Side-chain swaps in a minibinder against a Solirubrobacter Clp R domain-containing protein

Target, a Clp R domain-containing protein from Solirubrobacter: MFNKFTGEARLVVGDAVEIARDLGASNVEAEHLLLAVTRGGGPVAQALASVGLDFDGLSQALVAETTRSLAAVGVTADAVAFSPYVERPKFGTSAKLVLERALRAGIAEDDKRLSSKHIVLGALRAPTGTVPRALECADVDRAALTTKISALSA

Starting binder: GISEKELRKILLKIEEIAFEEAKKLLKENGIEVTDEEELKSIRKFIRSGLNFYIGMREVLGEKYDDVEDAFEQIKKFAKDLVEEIVEEFLKSRQ

Backbone model:
């Protein structure tokens, strides 16, 4: 199972844990996996960057999503709690679902290796949650992006 | 099962063991890594690999029997990471 992941995809998953911890998140979620992909230098990261989703662009979309979500329920952003000590965040529901979809996509496409392409597809295929809302905030055409990512070599 | 506190301690210990083993095996193959950025890269590769292993076990719902089981299984995976590091350095120096 784990041998099916490319070295690059393994680094994406592992780096997502560090990104979540650095951001003070309690769990690794789908957005942390995507942020980790944007740090790669390959075709998948370049495709994301082509629609404004480099690391900074995605970070801005996530901030915009948070602001919009808090405003929708009448909460200001001034109530933020951080954990000041180092802890290993566990994989949250959205991240687990991304990885499950990535594994299914690799099987369905009969790809020899599971790469960051499949991780991105897993995130883009989420019906609800932070990632689809953040992409809406950034005015990203999710269907067009999904098609573009799907066309890349595994 | 094991606690998250126990798992964190195991991961920190295995990261150090794997880092030292990677340096030792590279030296046995004629490569002494002294460059700070290369050393950081080795440690980052190990840490990310261990994060990946633990994360995927969580996704698959796989548990450890006890501390000794966790240590042995994680160490076995870390051995593969060390071998990959050594192979990459040998390729880059040829």
């Amino acid at each position: 199972m784990f041998n099916k992941f490319t070295g690059e995809a393994r680094l994406v998953v592992g780096d997502a844990v560090e990104i979540a911890r650095d951001l003070g998140a309690s769990n690794v979620e789908a957005e942390h996996l995507l942020l980790a992909v944007t740090r790669g230098g390959g075709p998948v990261a370049q495709a994301l960057a082509s629609v404004g989703l480099d690391f900074d662009g995605l970070s801005q979309a996530l901030v915009a999503e948070t602001t919009r979500s808090l405003a929708a329920v009448g909460v200001t952003a001034d109530a933020v709690a951080f954990s000041p000590y180092v802890e290993r965040p566990k994989f949250g529901t959205s991240a687990k679902l991304v990885l499950e979809r990535a594994l299914r996509a690799g099987i369905a496409e009969d790809d020899k290796r599971l790469s960051s392409k499949h991780i991105v597809l897993g995130a883009l295929r989420a019906p609800t949650g932070t990632v689809p809302r953040a992409l809406e905030c950034a005015d990203v055409d999710r269907a067009a992006l999904t098609t573009k990512i799907s066309a890349l070599s595994a | 099962g094991i606690s998250e506190k126990e798992l964190r301690k195991i991961l920190l210990k295995i990261e150090e063991i794997a880092f030292e083993e990677a340096k030792k095996l590279l030296k046995e193959n004629g490569i002494e890594v002294t460059d700070e950025e290369e050393l950081k890269s080795i440690r980052k590769f190990i840490r990310s690999g261990l994060n990946f292993y633990i994360g995927m076990r969580e996704v698959l719902g796989e548990k450890y029997d006890d501390v000794e089981d966790a240590f042995e299984q994680i160490k076995k995976f870390a051995k593969d990471l060390v071998e990959e590091i050594v192979e990459e350095f040998l390729k880059s120096r040829q």

All structures and changes in binding described here were predicted by computation, and none was confirmed by measurement.

The first round made the swap F52I in the binder's second helix, and the modelled interface deteriorated sharply. Phe52 had rested against the target's Phe2, Phe5, Arg10 and Val13, whereas the isoleucine variant could not be placed reliably. A shorter, branched side chain probably could not cover that largely nonpolar patch as the flat ring did.

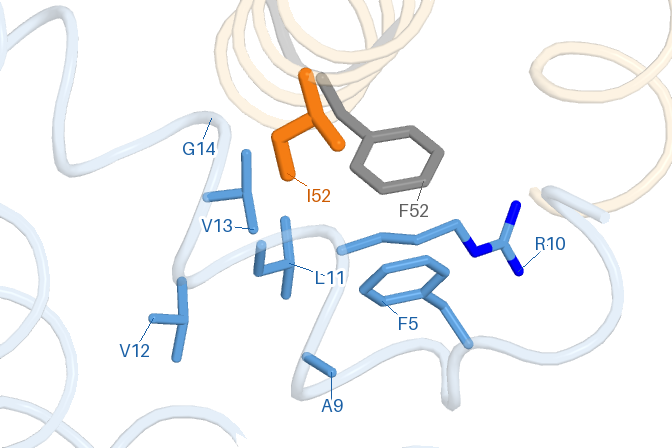
F52I, laid onto the parent's pose near target Phe5, Arg10 and Val13, with the old side chain gray, the new one orange and target residues blue. Dashes in these pictures mark polar contacts in a single prediction; the text follows the consensus of the predictions, so the two can differ.

With E4Y, in the first helix, the modelled interface improved. Glu4 had formed salt bridges with the target's Arg88 and Lys90. Tyrosine gave these up but still lay against Lys90 and hydrogen-bonded to the backbone of Arg88, a loop residue that also gained contacts with binder Leu11 and Glu15. A ring along the lysine's hydrocarbon stem may have suited this loop better than a charge. The variant became the parent sequence.

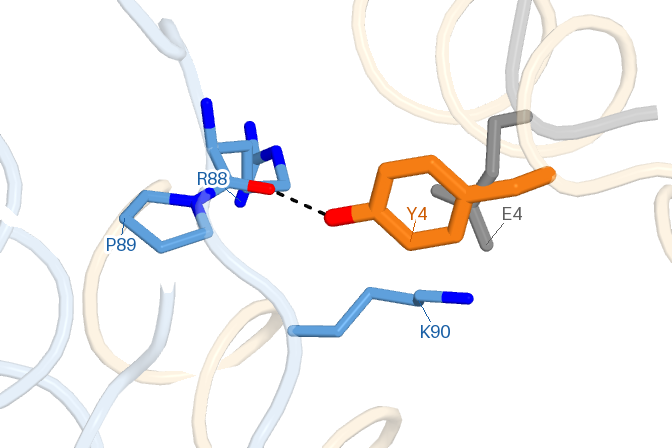
E4Y beside target Arg88, Pro89 and Lys90.

The paired swaps F45Q/N51D, both in the second helix, improved the modelled interface. Phe45 had leaned on target Leu11, which glutamine only grazed. Asp51 stayed against the target's Gly14 and Val17, shed the asparagine's hydrogen bonds to Gly14 and Glu18, and turned a hydrogen bond with Arg88 into a salt bridge. Meanwhile binder Lys44 settled onto target Leu11 and paired with Asp15 and Glu18, while binder Arg47 let go of Glu18. Better charge matching may have helped, though this round could not separate the swaps. Both were carried forward.

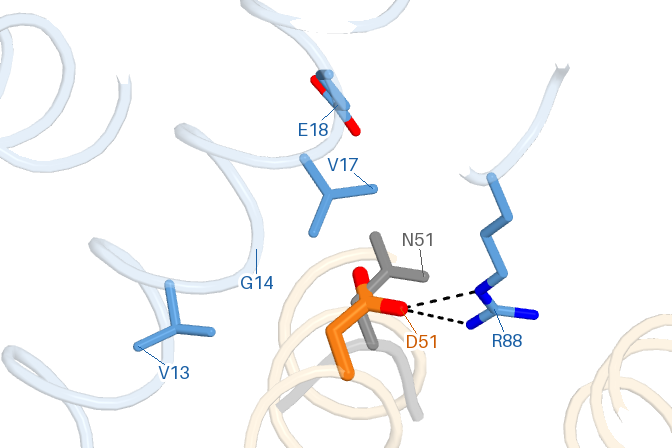
N51D among target Gly14, Val17, Glu18 and Arg88.

E15D, in the first helix, brought a large deterioration of the modelled interface. In the parent sequence, binder Glu15 made only glancing contact with target Arg88, yet shortening it by one carbon left no trustworthy pose. So faint a contact did not explain the result, although aspartate's weaker preference for helices may have contributed.

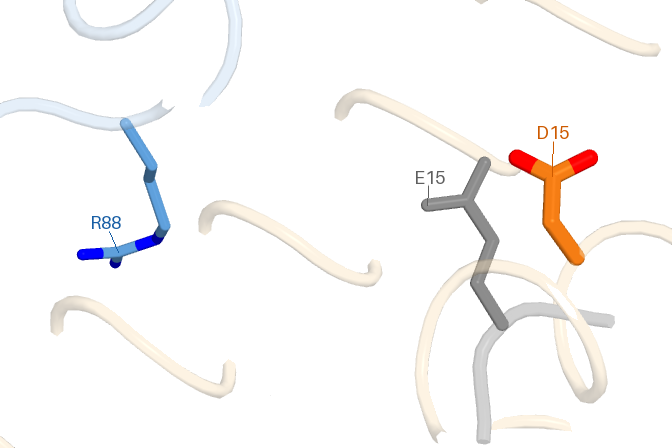
E15D near target Arg88.

After S48G, in the second helix, the modelled interface deteriorated badly. Ser48 had sat against target Leu11, while glycine merely brushed Arg10, Val13 and Gly14. Other contacts rearranged, with binder Asp51, Phe52 and Val59 losing hold of target Gly14, Arg10 and Leu99, respectively. Glycine removes packing surface and makes a helix more flexible, and either could have unsettled the fit.

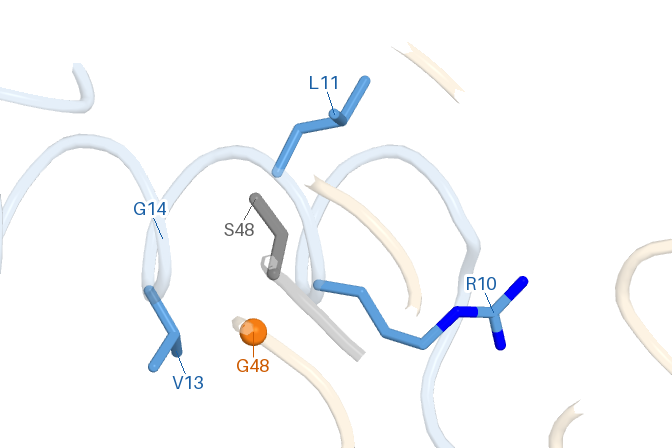
S48G opposite target Arg10, Leu11, Val13 and Gly14.

The next swap was F52Y, and the modelled interface deteriorated greatly. No dependable pose emerged to replace the one in which Phe52 met the target's Phe2, Phe5, Arg10 and Val13. Tyrosine adds only a hydroxyl, so the site apparently lacked either room or a hydrogen-bonding partner for it. Aromatic character alone was not enough.

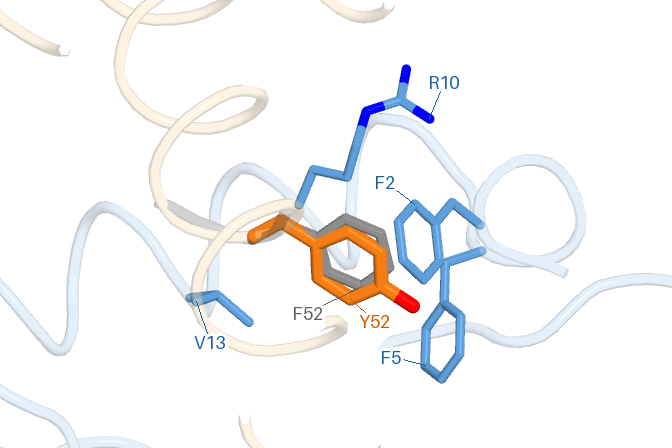
F52Y, laid onto the parent's pose among target Phe2, Phe5, Arg10 and Val13.

G55A, further along the second helix, improved the modelled interface. Gly55 had scarcely reached the target's Phe91 and Leu99. The new methyl group pressed against Phe91, and binder Ile54 joined it there, although binder Arg47 came away from target Arg88. Alanine probably filled a small hydrophobic gap and may also have steadied the helix. This swap entered the parent sequence.

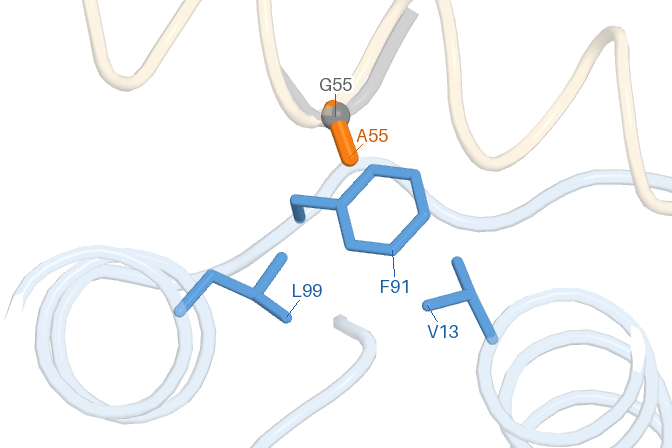
G55A beside target Val13, Phe91 and Leu99.

The reversal Y4E caused the modelled interface to deteriorate steeply. Tyr4 had by then been simply resting on target Lys90, and glutamate kept that contact while adding a salt bridge. However, binder Arg8 lost its hydrogen bond to the backbone of target Arg88, binder Lys44 parted from Glu18, and binder Ile54 left Phe91. The ring seemed to support the wider fit in a way the charge could not.

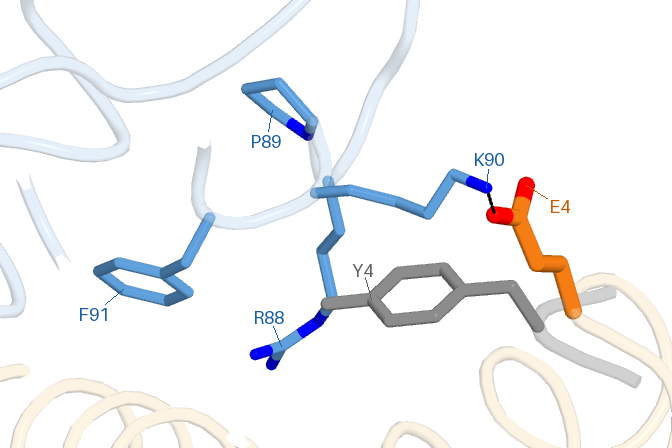
Y4E against target Arg88, Pro89, Lys90 and Phe91.

With S48A/L60R, both in the second helix, the modelled interface deteriorated. Ala48 touched target Leu11 as serine had, and Arg60 kept the leucine's contact with target Met1 while also reaching Phe2. Binder Lys44 lost target Glu18, and binder Glu58 met Phe91 as Ile54 left it. A charge beside the target's hydrophobic amino terminus may have been unfavorable, but the missing serine hydroxyl could equally have mattered.

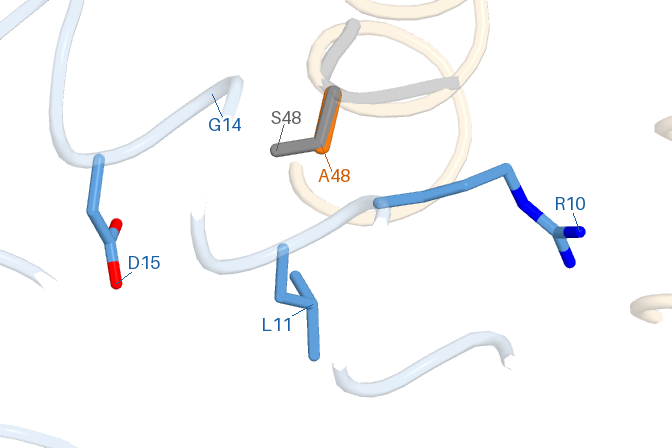
S48A facing target Arg10, Leu11, Gly14 and Asp15.

The modelled interface deteriorated under M56L/L60R, another pair in the second helix. Met56 had spanned the target's Phe2, Phe5 and Leu99, but leucine fell short of Leu99, and Arg60 met Phe2 instead of Met1. Binder Phe52 and Tyr53 both lost target Phe2, and Ile54 lost Phe91. Methionine's long, flexible chain may have fitted this surface better, though the arginine could also have been responsible.

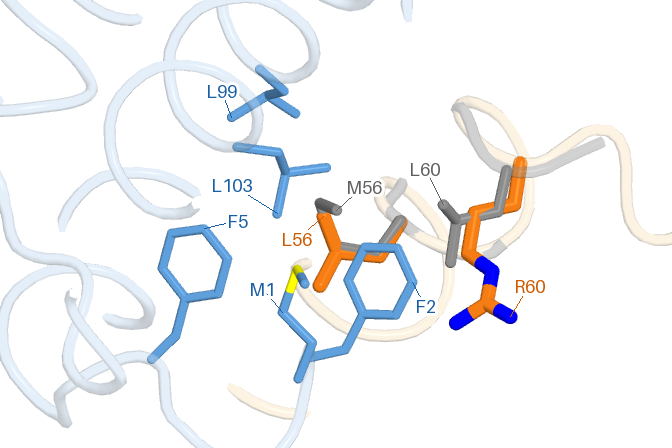
M56L/L60R among target Met1, Phe2, Phe5, Leu99 and Leu103.

Y4Q/L60H changed both of the first two helices, and the modelled interface deteriorated markedly. Gln4 still lay against target Lys90, and His60 against Met1. Binder Glu58 gained contact with target Phe91, but binder Arg8, Lys44 and Ile54 lost the same interactions as with Y4E. That resemblance suggested the missing tyrosine ring was involved, without excluding the histidine.

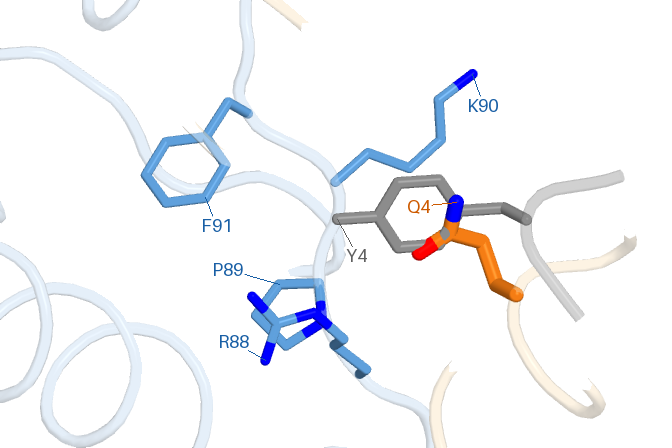
Y4Q beside target Arg88, Pro89, Lys90 and Phe91.

When L11F was made in the binder's first helix, the modelled interface deteriorated. The leucine had nestled against target Arg88, which the larger phenylalanine hardly touched. Binder Tyr4 and Arg47 picked up contacts with Arg88, but Arg8 lost its hydrogen bond there, and Lys44 and Ile54 slipped from target Glu18 and Phe91. The rigid ring probably fitted the arginine's stem less well.

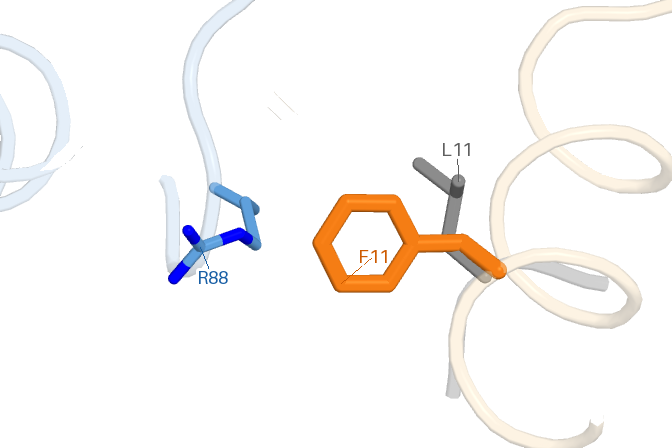
L11F next to target Arg88.

L50I, in the second helix, led the modelled interface to deteriorate. Leucine and isoleucine both lay at the very edge of target Arg88's reach, so direct contacts offered little explanation. Binder Glu15 and Arg47 engaged Arg88, while Asp51 and Ile54 lost target Gly14 and Phe91. Branching closer to the backbone may have disturbed the helix or its packing within the binder.

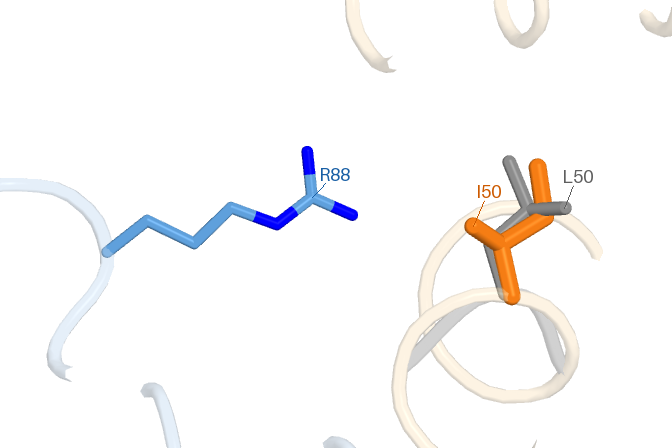
L50I near target Arg88.

The modelled interface deteriorated with K44L, in the second helix. Lys44 had laid its hydrocarbon stem on target Leu11 and formed salt bridges with the target's Asp15 and Glu18. Leucine preserved the packing but could not pair with the acids, and no other contacts changed. The positive charge was therefore the likely source of lysine's advantage.

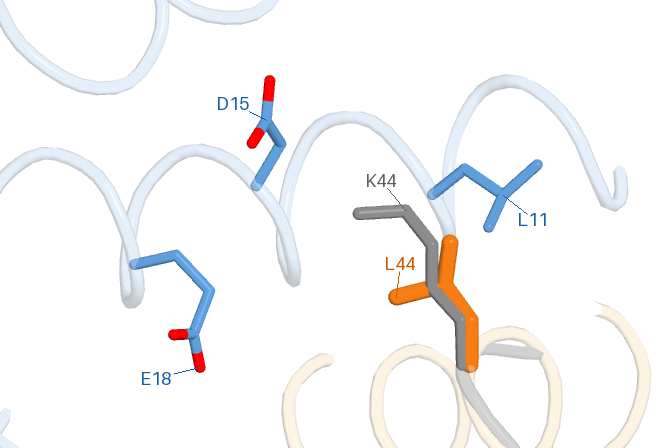
K44L opposite target Leu11, Asp15 and Glu18.

F52H produced a severe deterioration in the modelled interface. The phenylalanine's seat among the target's Phe2, Phe5, Arg10 and Val13 gave way to an uncertain pose. Histidine is flat but smaller and more polar. Taken with isoleucine and tyrosine, it suggested that the site required both the shape and the nonpolar surface of a plain phenyl ring.

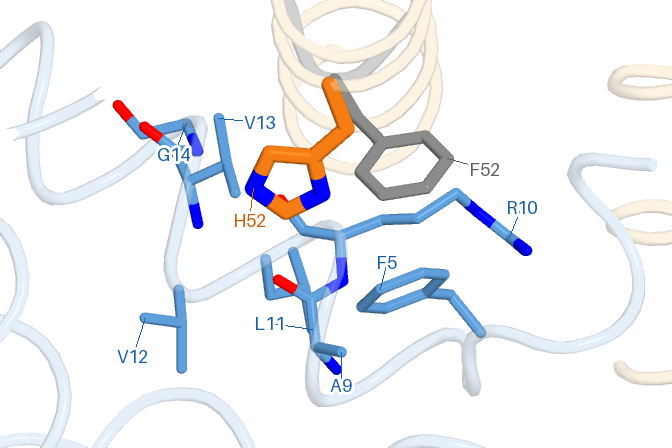
F52H, laid onto the parent's pose near target Phe5, Arg10 and Val13.

On reversing an earlier swap with D51N, the modelled interface deteriorated heavily. Asparagine still sat on the target's Gly14 and Val17, but the salt bridge to Arg88 became a hydrogen bond, and binder Lys44 and Ile54 lost target Glu18 and Phe91. The two side chains are nearly the same size, which pointed to the charge as important. This isolated a benefit of Asp51, while the contribution of Gln45 remained unknown.

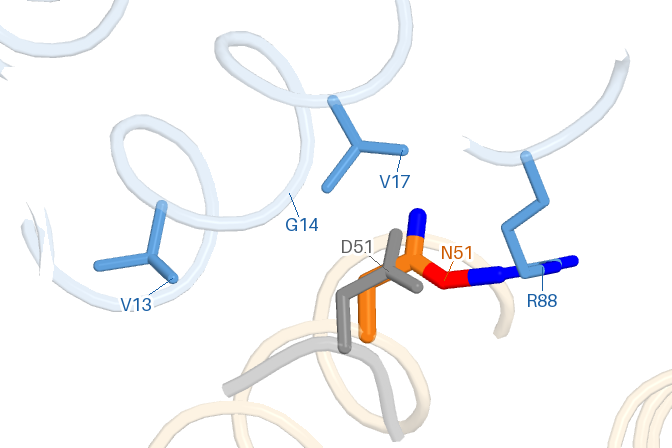
D51N among target Val13, Gly14, Val17 and Arg88.

With L11K in the binder, the modelled interface deteriorated sharply. Where leucine had offered target Arg88 a nonpolar surface, lysine put a like charge beside it. Binder Arg8 traded its hydrogen bond to Arg88 for a salt bridge with target Glu87, and binder Lys44 and Asp51 lost Glu18 and Gly14. Repulsion probably compounded the loss of leucine's fit, which would explain why lysine fared worse than phenylalanine.

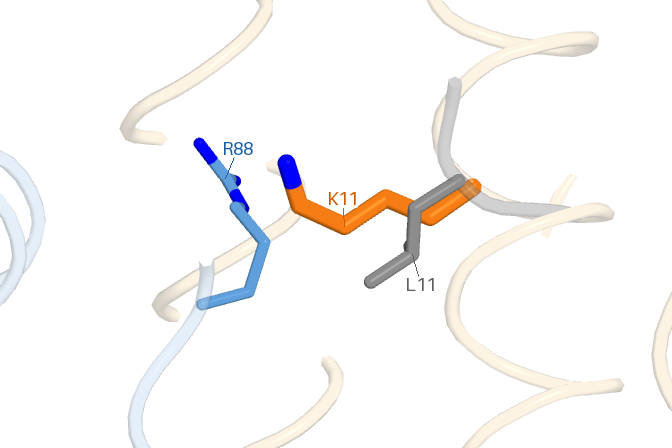
L11K next to target Arg88.

L12W, in the first helix, left the modelled interface essentially unchanged. Binder Leu12 had only skimmed target Arg88, and tryptophan did little more, grazing Glu87 as well. The position seemed peripheral enough to accept bulk without gaining from it, and the parent sequence was kept.

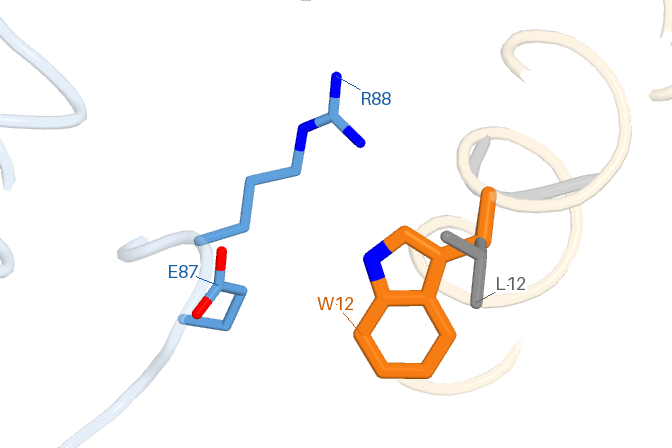
L12W near target Glu87 and Arg88.

The best design overall carried E4Y/F45Q/N51D/G55A. Its modelled interface was greatly improved over the start, and its pose was predicted with confidence.

Final binder: GISYKELRKILLKIEEIAFEEAKKLLKENGIEVTDEEELKSIRKQIRSGLDFYIAMREVLGEKYDDVEDAFEQIKKFAKDLVEEIVEEFLKSRQ

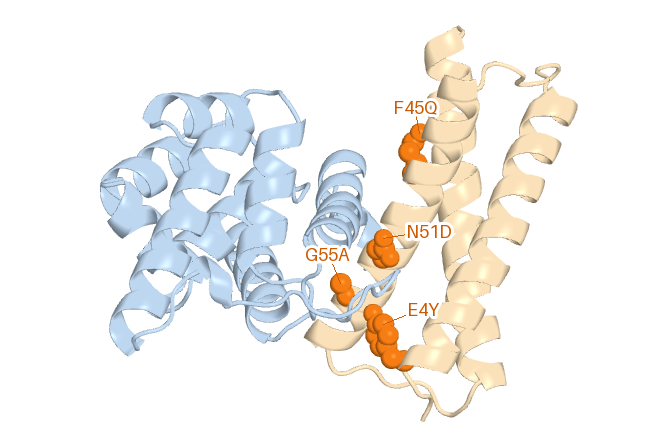
The whole final complex, with the target pale blue, the binder pale orange and side chains that differ from the start as orange spheres.

The predictions favored a binder whose second helix covers the target's hydrophobic surface closely. At its center, binder position 52 called for phenylalanine against target Phe2, Phe5, Arg10 and Val13, with isoleucine, tyrosine and histidine all to be avoided. Alanine was preferred to glycine at 55, facing target Phe91, and serine to glycine at 48, facing target Leu11. Binder Met56 and Leu60 extended the nonpolar cover toward the target's amino terminus, although replacements for them were tried only in paired swaps.

Around that patch, the predictions favored specific charges, with lysine at binder position 44 for the target's Asp15 and Glu18, and aspartate at 51 for its Arg88. Along the target loop holding Arg88 and Lys90, they preferred packing from the first helix, with tyrosine at 4 and leucine at 11. Glutamate at 4 fared poorly despite its salt bridge, as did a positive charge or a bulky ring at 11. Finally, they favored leaving binder Glu15 and Leu50 alone, since even conservative swaps at these lightly contacting positions lowered predicted binding.